# Mutating an antibody Fv against a Microbacteriaceae nucleotidyltransferase

The target, a nucleotidyltransferase sequence from Microbacteriaceae: MMLHDRVAVWLDERGVPRRLVYAGERYRVSDAPTVLPATPINEWTMHPTAGLGGGWRFQATTITGDCRVFDVRLDSARNEWVLVGTYE

The starting Fv: VH: EVQLVQSGAEVKKPGDSLKISCKGSGYNFTAFWIGWVRQKPGKGLEWMGIIDPSDSDTRYSPSSLGQVSISVDKSISTAYLQWSSLKASDTAMYYCARAVVTEDYDKKSITFVYWGQGTLVTVSS VL: QSVLTQPPSVSAAPGQKVTISCSGSNSNIGAAYVSWYQQLPETAPKLLIYENDQRLSGIPDRFSGSKSGTSATLGITGLQTGDEADYYCGTADSSGRKAVFGTGTKVTVL

Folding the sequences together gives this model.
């Protein structure tokens, strides 16, 4: 199931993600983020990602070393980041 | 469990060489910096330097530069602090610590998250 | 050669609050995150607070941190005898390449 939570994402001067807050924890990006492919509109779902702009996949790590992968996309209409997936 | 285990206490004379060690376990050793911090008897913490085990990028405090050498052997997950010629003023407790370093952009940090148990070095004639 | 200045000691009765100041400059606290460390007698330091005000997991919420300008503060409420320790602030310089510790503060529980 895709996630729809709004998340705080911190970008560098080139617009690349560097930090994120997830489940009350601060994560620091710990790899080179990659650009997610454009999301095609899927007419037989509730379109949970419809209207979302560019996206990123990155690994990020807490201060203690807990590590996860995050997929985020920009809701350009609201200028807010949406967490669309996260993985261990 | 993350652990940093340091070599045992040392009693030395001025002029002796010494190499003390800090072995990391329970984590990916090359993913985090290792720092060295000294504490002279009755005094506070003093940062000596840090090293990135992935590429050996090493940074020293002004007081440690040219006085001590920091190195790693990543094949055995171990960091080292080394003197070629000890002085009585080197008597101190020496800690290694696993550090998180952020130096990009609008926010900088160096945070020492896990600490070794310390190595007491006594230098006396 | 920069140092972060802390009071040498603070004290209070059990259950009360103490605050510990950490005074730096634009080249350290003003440009970088602050962390706080506790050192119990004859033990290694341990991290309490990172990124100015974030408690490490397992640290009680009676420990709090804040930063304003070139100064930072550690607060300890509900003071307990087990809080008797030395406390150090730490930060990086403006480059993010060099660390610095404060002078240390001894907390005494009366």
């Amino acid at each position: 199931m895709m996630l729809h939570d709004r998340v705080a994402v911190w970008l560098d001067e080139r617009g690349v993600p560097r930090r994120l807050v997830y489940a009350g924890e601060r994560y620091r990006v710990s790899d080179a983020p990659t650009v997610l492919p454009a999301t095609p509109i899927n007419e037989w779902t509730m379109h949970p990602t419809a209207g979302l702009g560019g996206g990123w996949r990155f690994q990020a790590t807490t201060i203690t070393g807990d590590c996860r992968v995050f997929d985020v996309r920009l809701d350009s209409a609201r200028n807010e980041w949406v967490l669309v997936g996260t993985y261990e | 469990e993350v652990q940093l285990v340091q070599s045992g206490a040392e009693v030395k004379k001025p002029g002796d060489s010494l190499k003390i060690s800090c072995k990391g376990s329970g984590y990916n050793f090359t993913a985090f910096w290792i720092g060295w911090v000294r504490q002279k008897p009755g005094k506070g913490l003093e940062w000596m330097g840090i090293i990135d085990p992935s590429d050996s990028d090493t940074r020293y405090s002004p007081s440690s530069l040219g006085q001590v050498s920091i190195s790693v052997d990543k094949s055995i997950s171990t960091a080292y602090l080394q003197w070629s010629s000890l002085k009585a003023s080197d008597t101190a407790m020496y800690y290694c610590a696993r550090a998180v370093v952020t130096e990009d952009y609008d926010k900088k940090s160096i945070t020492f998250v896990y600490w070794g148990q310390g190595t007491l070095v006594t230098v006396s004639s | 050669q920069s140092v972060l200045t802390q009071p040498p000691s603070v004290s209070a009765a059990p259950g009360q609050k103490v605050t510990i100041s950490c005074s730096g400059s634009n080249s350290n606290i003003g440009a970088a995150y602050v962390s706080w460390y506790q050192q119990l007698p004859e033990t290694a330091p341990k991290l309490l607070i990172y990124e100015n005000d974030q408690r490490l997991s397992g640290i009680p919420d009676r420990f709090s941190g804040s930063k304003s300008g070139t100064s930072a503060t550690l607060g300890i409420t509900g003071l307990q005898t087990g809080d008797e320790a030395d406390y150090y602030c730490g930060t990086a310089d403006s480059s993010g390449r060099k660390a610095v510790f404060g002078t240390g503060t001894k907390v005494t529980v009366l």

The target's site includes strand residues W10, R18, R19, R26 and R28, with I63 and T64 in a loop. At the start, VH V100, VH T111, VH V113 and VL Y50 gather around target I63, while VL E51 forms salt bridges with target R19 and R26.

Numbering is sequential along each chain, and binder residues are marked VH or VL. All structures and binding outcomes here are computed predictions, not measurements. Each mutant is compared with the parent sequence, the best design so far.

1. Once VH T102→R + VH Y105→E + VL D53→E are made, the Fv is predicted to grip more loosely than the parent sequence. VH T102 grazed target R28, VH Y105 lay against target D12 and E13, and VL D53 skimmed target R26. The mutant has no reliable pose, though an arginine near target R28 could be repelled.

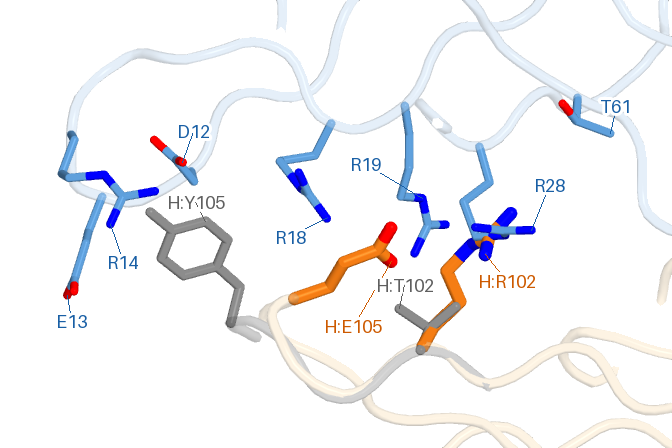
VH Y105→E and VH T102→R overlaid on the parent pose near target D12, E13 and R28, with old side chains gray, new ones orange and target residues blue. Only one of the repeated predictions is pictured each time, with dashes for its possible hydrogen bonds; the text goes by what most predictions agree on, which may be fewer bonds.

2. VH V100→Y + VH T102→R + VH Y105→K probably impairs binding severely, and the model finds no convincing placement. VH V100 sat against target R28 and I63, where tyrosine may be too bulky. Arginine at VH 102 again risks repulsion.

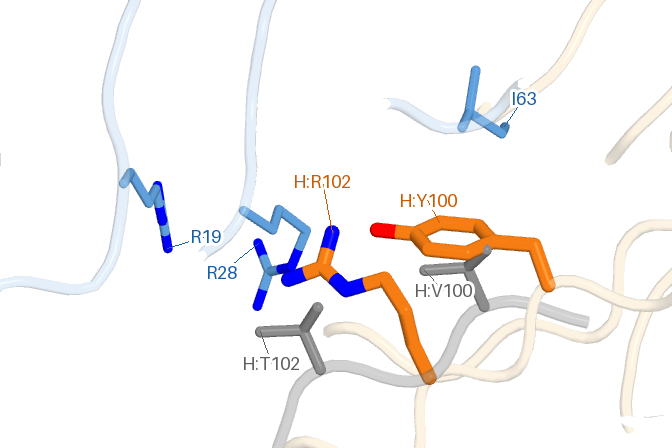
VH V100→Y and VH T102→R with target R19, R28 and I63.

3. The Fv with VH D52→N + VH Y105→D should bind about as avidly as the parent sequence, which stays. VH 52 makes no lasting contact either way. VH 105 trades its packing for a negative charge near target E13, and the contacts don't explain why this costs so little.

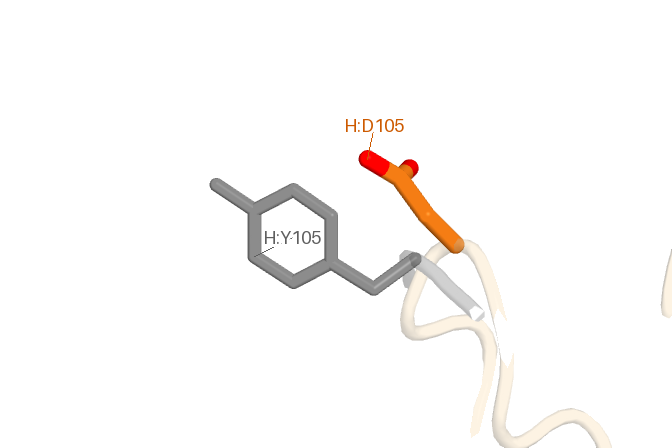
VH Y105→D with the parent overlaid on the new pose and no target residue near enough to draw.

4. For VH Y114→I + VL Y50→F, the prediction is much looser binding, with no dependable pose. VH Y114 only brushed target T64, and phenylalanine keeps the ring that VL Y50 rested on target I63. Those contacts leave such a large loss unexplained.

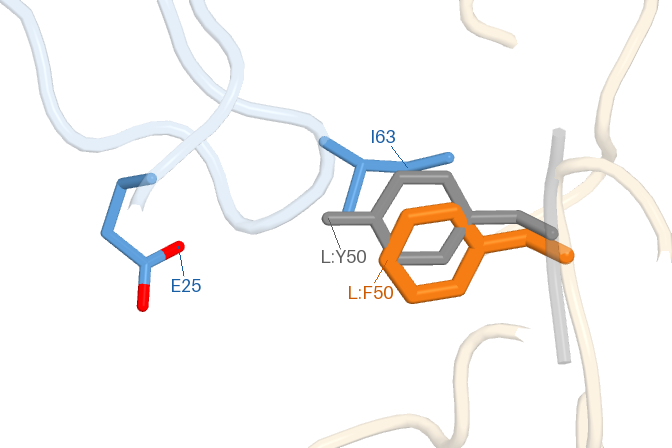
VL Y50→F with target E25 and I63.

5. With VH T102→D + VH K107→W, the modelled grip tightens, and this mutant becomes the parent sequence. Both CDR-H3 positions previously made only glancing contact. Now VH D102 forms salt bridges with target R19 and R28, while VH W107 lies against target W10, R18 and R19 and makes a backbone hydrogen bond to R19. Both plausibly help: acids complement arginines, and an indole can stack on their flat guanidinium groups.

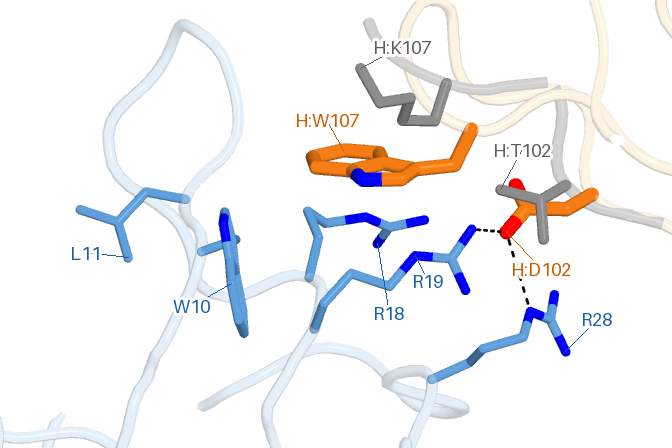
VH K107→W and VH T102→D with target W10, R18, R19 and R28.

6. VH W107→M + VH T111→Y + VL Q54→I probably weakens binding greatly, and no trustworthy pose emerges. Methionine lacks the broad ring that met target W10, R18 and R19. Tyrosine at VH 111 may also crowd target I63, and the VL mutation alters a contact with target R26.

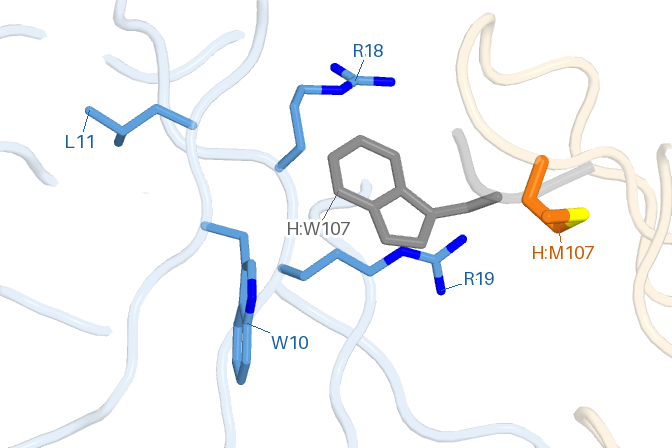
VH W107→M overlaid on the parent pose by target W10, R18 and R19.

7. The Fv with VH D102→W + VH D104→R + VH W107→V + VL Y50→I should bind far less avidly. Its placement is uncertain, but it gives up the acids that paired with target R18, R19 and R28, along with the VH 107 indole. The added arginine could repel target R18. Any effect of the VL mutation, beside target I63, is obscured.

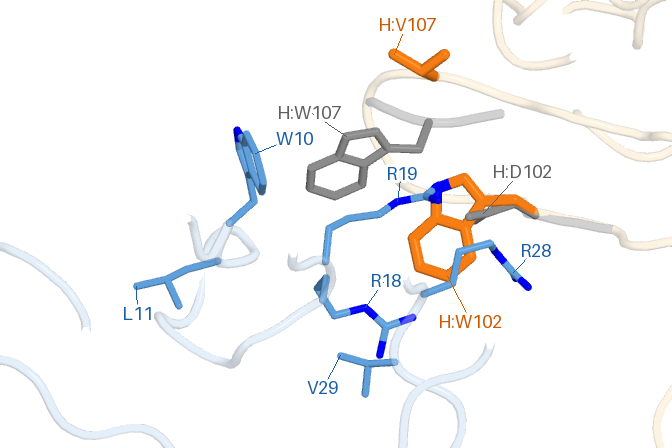
VH D102→W and VH W107→V overlaid on the parent pose by target W10, R19 and R28.

8. For VH D104→M + VH Y105→F + VL Y33→F, the prediction is tighter binding, and all three are carried forward. VH 104 swaps its salt bridge to target R18 for packing on target W10, R18 and R19. VL F33 settles onto target R26, which the tyrosine only grazed, while VH 105 has no stable contact before or after. The pose also shifts: VH W107 leaves target R18 for V21, R26 and R28, and VL Q54 loses target R26. Broader packing may outweigh the lost charge pair.

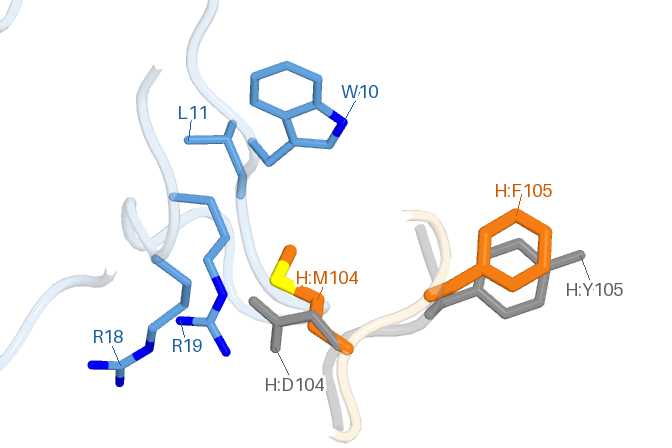
VH D104→M and VH Y105→F by target W10, R18 and R19, with the parent overlaid on the new pose.

9. Once VH S109→A + VH T111→V + VL Y50→I + VL K98→Y are made, the Fv is expected to grip more tightly, giving a new parent sequence. VH V111 and VL I50 keep their contacts with target I63 using purely nonpolar side chains, which may suit it better, although VL 50 loses a hydrogen bond to target E25. VH A109 and VL Y98 make no steady contact. Meanwhile VH F105 comes to rest on target W10, L11 and R18 as VH M104 leaves target W10.

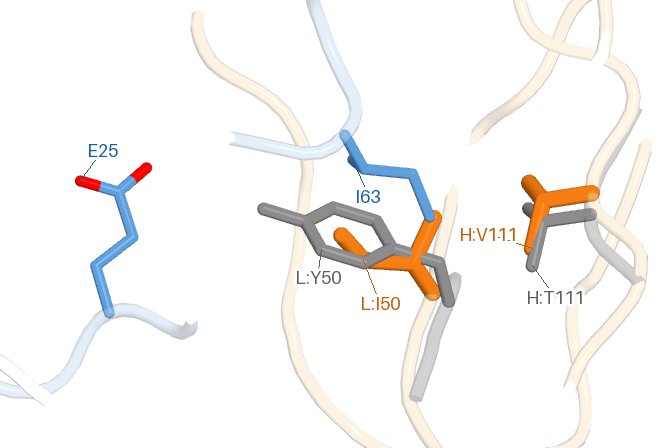
VL Y50→I and VH T111→V with target E25 and I63.

10. VH D102→R + VH M104→D + VH W107→F probably impairs binding sharply, leaving the pose unresolved. A positive charge replaces the partner of target R19 and R28, and a smaller ring may not span the strands as tryptophan did. VH 104 returns to an aspartate that earlier parents tolerated.

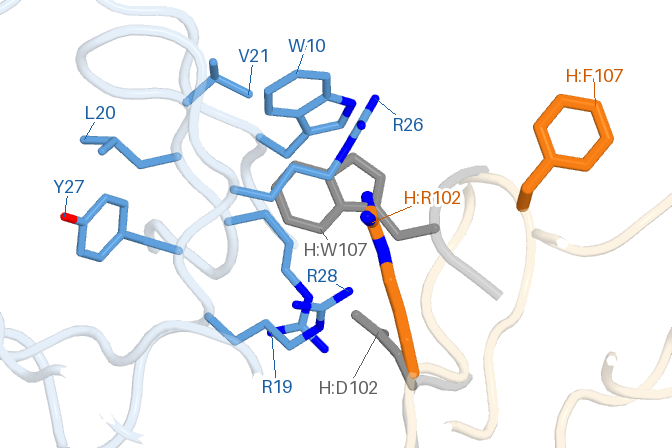
VH W107→F and VH D102→R overlaid on the parent pose by target W10, R19, R26 and R28.

11. The Fv with VH F105→M + VH W107→Y + VL F33→P + VL I50→P should bind much less avidly, and it docks unreliably. The rings covering target W10 and R19 are both replaced. The prolines remove side chains that met target R26 and I63, and they could distort the VL backbone.

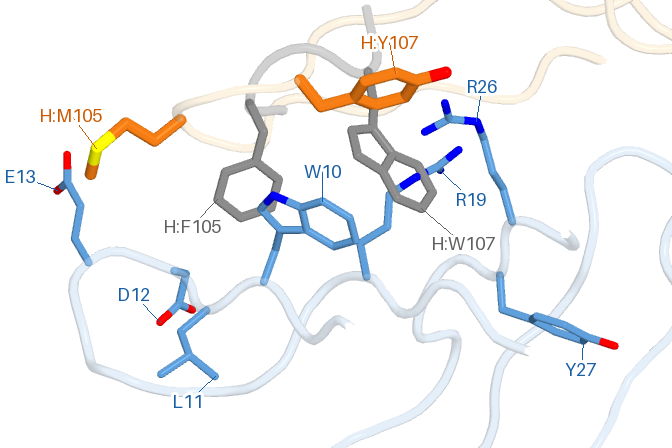
VH W107→Y and VH F105→M with target W10, L11, R19 and R26.

12. For VH R98→L + VH D102→Y + VH F105→W + VL I50→A, the prediction is far looser binding, with no credible pose. Leucine cannot supply VH R98's hydrogen bond to the target T64 backbone, nor tyrosine VH D102's salt bridges. Alanine offers target I63 less surface, and tryptophan may fit differently against target W10 and L11.

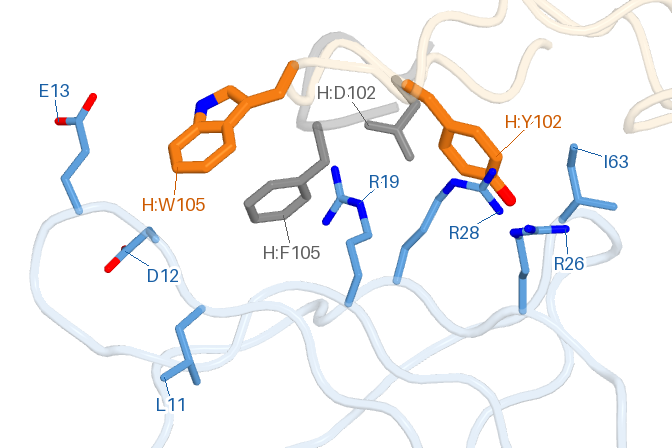
VH D102→Y and VH F105→W overlaid on the parent pose by target L11, R19 and R28.

13. With VH F105→D + VH W107→Y + VH V111→I + VL F33→Y, the computed grip loosens greatly and the pose is in doubt. Aspartate was tolerated at VH 105 earlier, but here it replaces a ring packed on target W10 and L11, and the VH 107 indole goes too. The changes beside target I63 and R26 are more conservative.

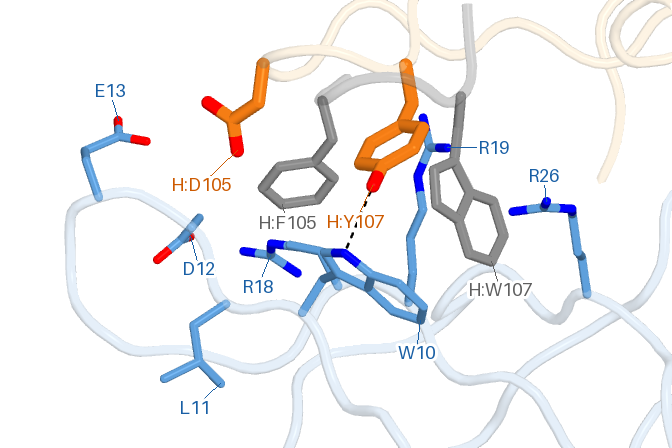
VH W107→Y and VH F105→D with target W10, L11, R18 and R19.

14. VH R98→L + VH F105→Y + VH D106→I + VL E51→W probably harms binding badly, with no clear placement. The two CDR-H3 changes by target W10 add a hydroxyl and alter a marginal contact. Likelier causes are losing VL E51's salt bridges to target R26 and R28 and VH R98's bond to target T64.

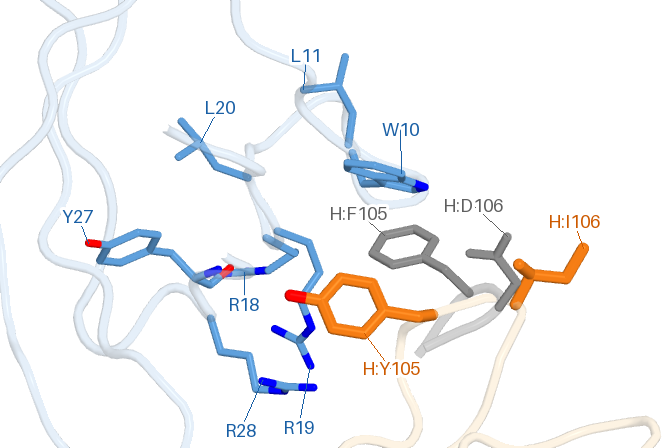
VH F105→Y and VH D106→I overlaid on the parent pose by target W10, L11 and R18.

15. The Fv with VH R98→L + VH V100→W + VH D102→Q + VH Y114→S should bind far less avidly, and its pose is unsettled. In the parent sequence, VH R98 and VH Y114 both hydrogen-bond to the target T64 backbone, and both are replaced. Glutamine lacks the charge that matched target R19 and R28, and tryptophan may crowd target I63.

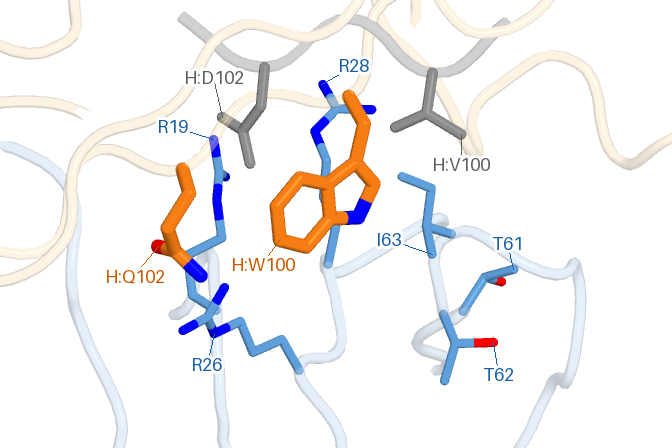
VH V100→W and VH D102→Q with target R19, R28 and I63.

The best design is mutant 9, which combines the mutations of 5, 8 and 9. It is predicted to bind far better than the starting Fv, with a confidently modelled interface.

Its sequence: VH: EVQLVQSGAEVKKPGDSLKISCKGSGYNFTAFWIGWVRQKPGKGLEWMGIIDPSDSDTRYSPSSLGQVSISVDKSISTAYLQWSSLKASDTAMYYCARAVVDEMFDWKAIVFVYWGQGTLVTVSS VL: QSVLTQPPSVSAAPGQKVTISCSGSNSNIGAAFVSWYQQLPETAPKLLIIENDQRLSGIPDRFSGSKSGTSATLGITGLQTGDEADYYCGTADSSGRYAVFGTGTKVTVL

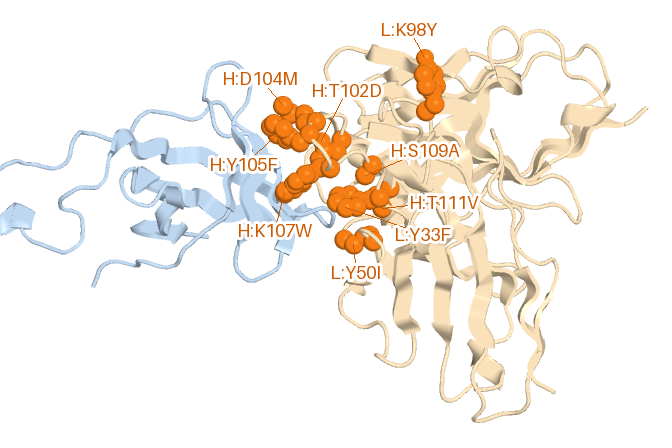
The final complex, with the target pale blue, the binder pale orange and side chains that differ from the start as orange spheres.

Because mutations always came in groups, each position's role is an inference. On the target's strands, the predictions favor acids at VH 102 and VL 51 to pair with target R19, R26 and R28. They also favor broad packing across target W10 and the arginines, led by VH W107 and supported by VH M104, VH F105 and VL F33.

At the target's loop, they favor compact nonpolar side chains at VH 100, VH 111 and VL 50 around target I63, with VH V113 against target T64 and VH R98 and VH Y114 hydrogen-bonding to its backbone. They argue against adding positive charge near the target's arginines, removing the acids that pair with R19, R26 and R28, shrinking VH W107, or putting large rings at VH 100 or VH 111.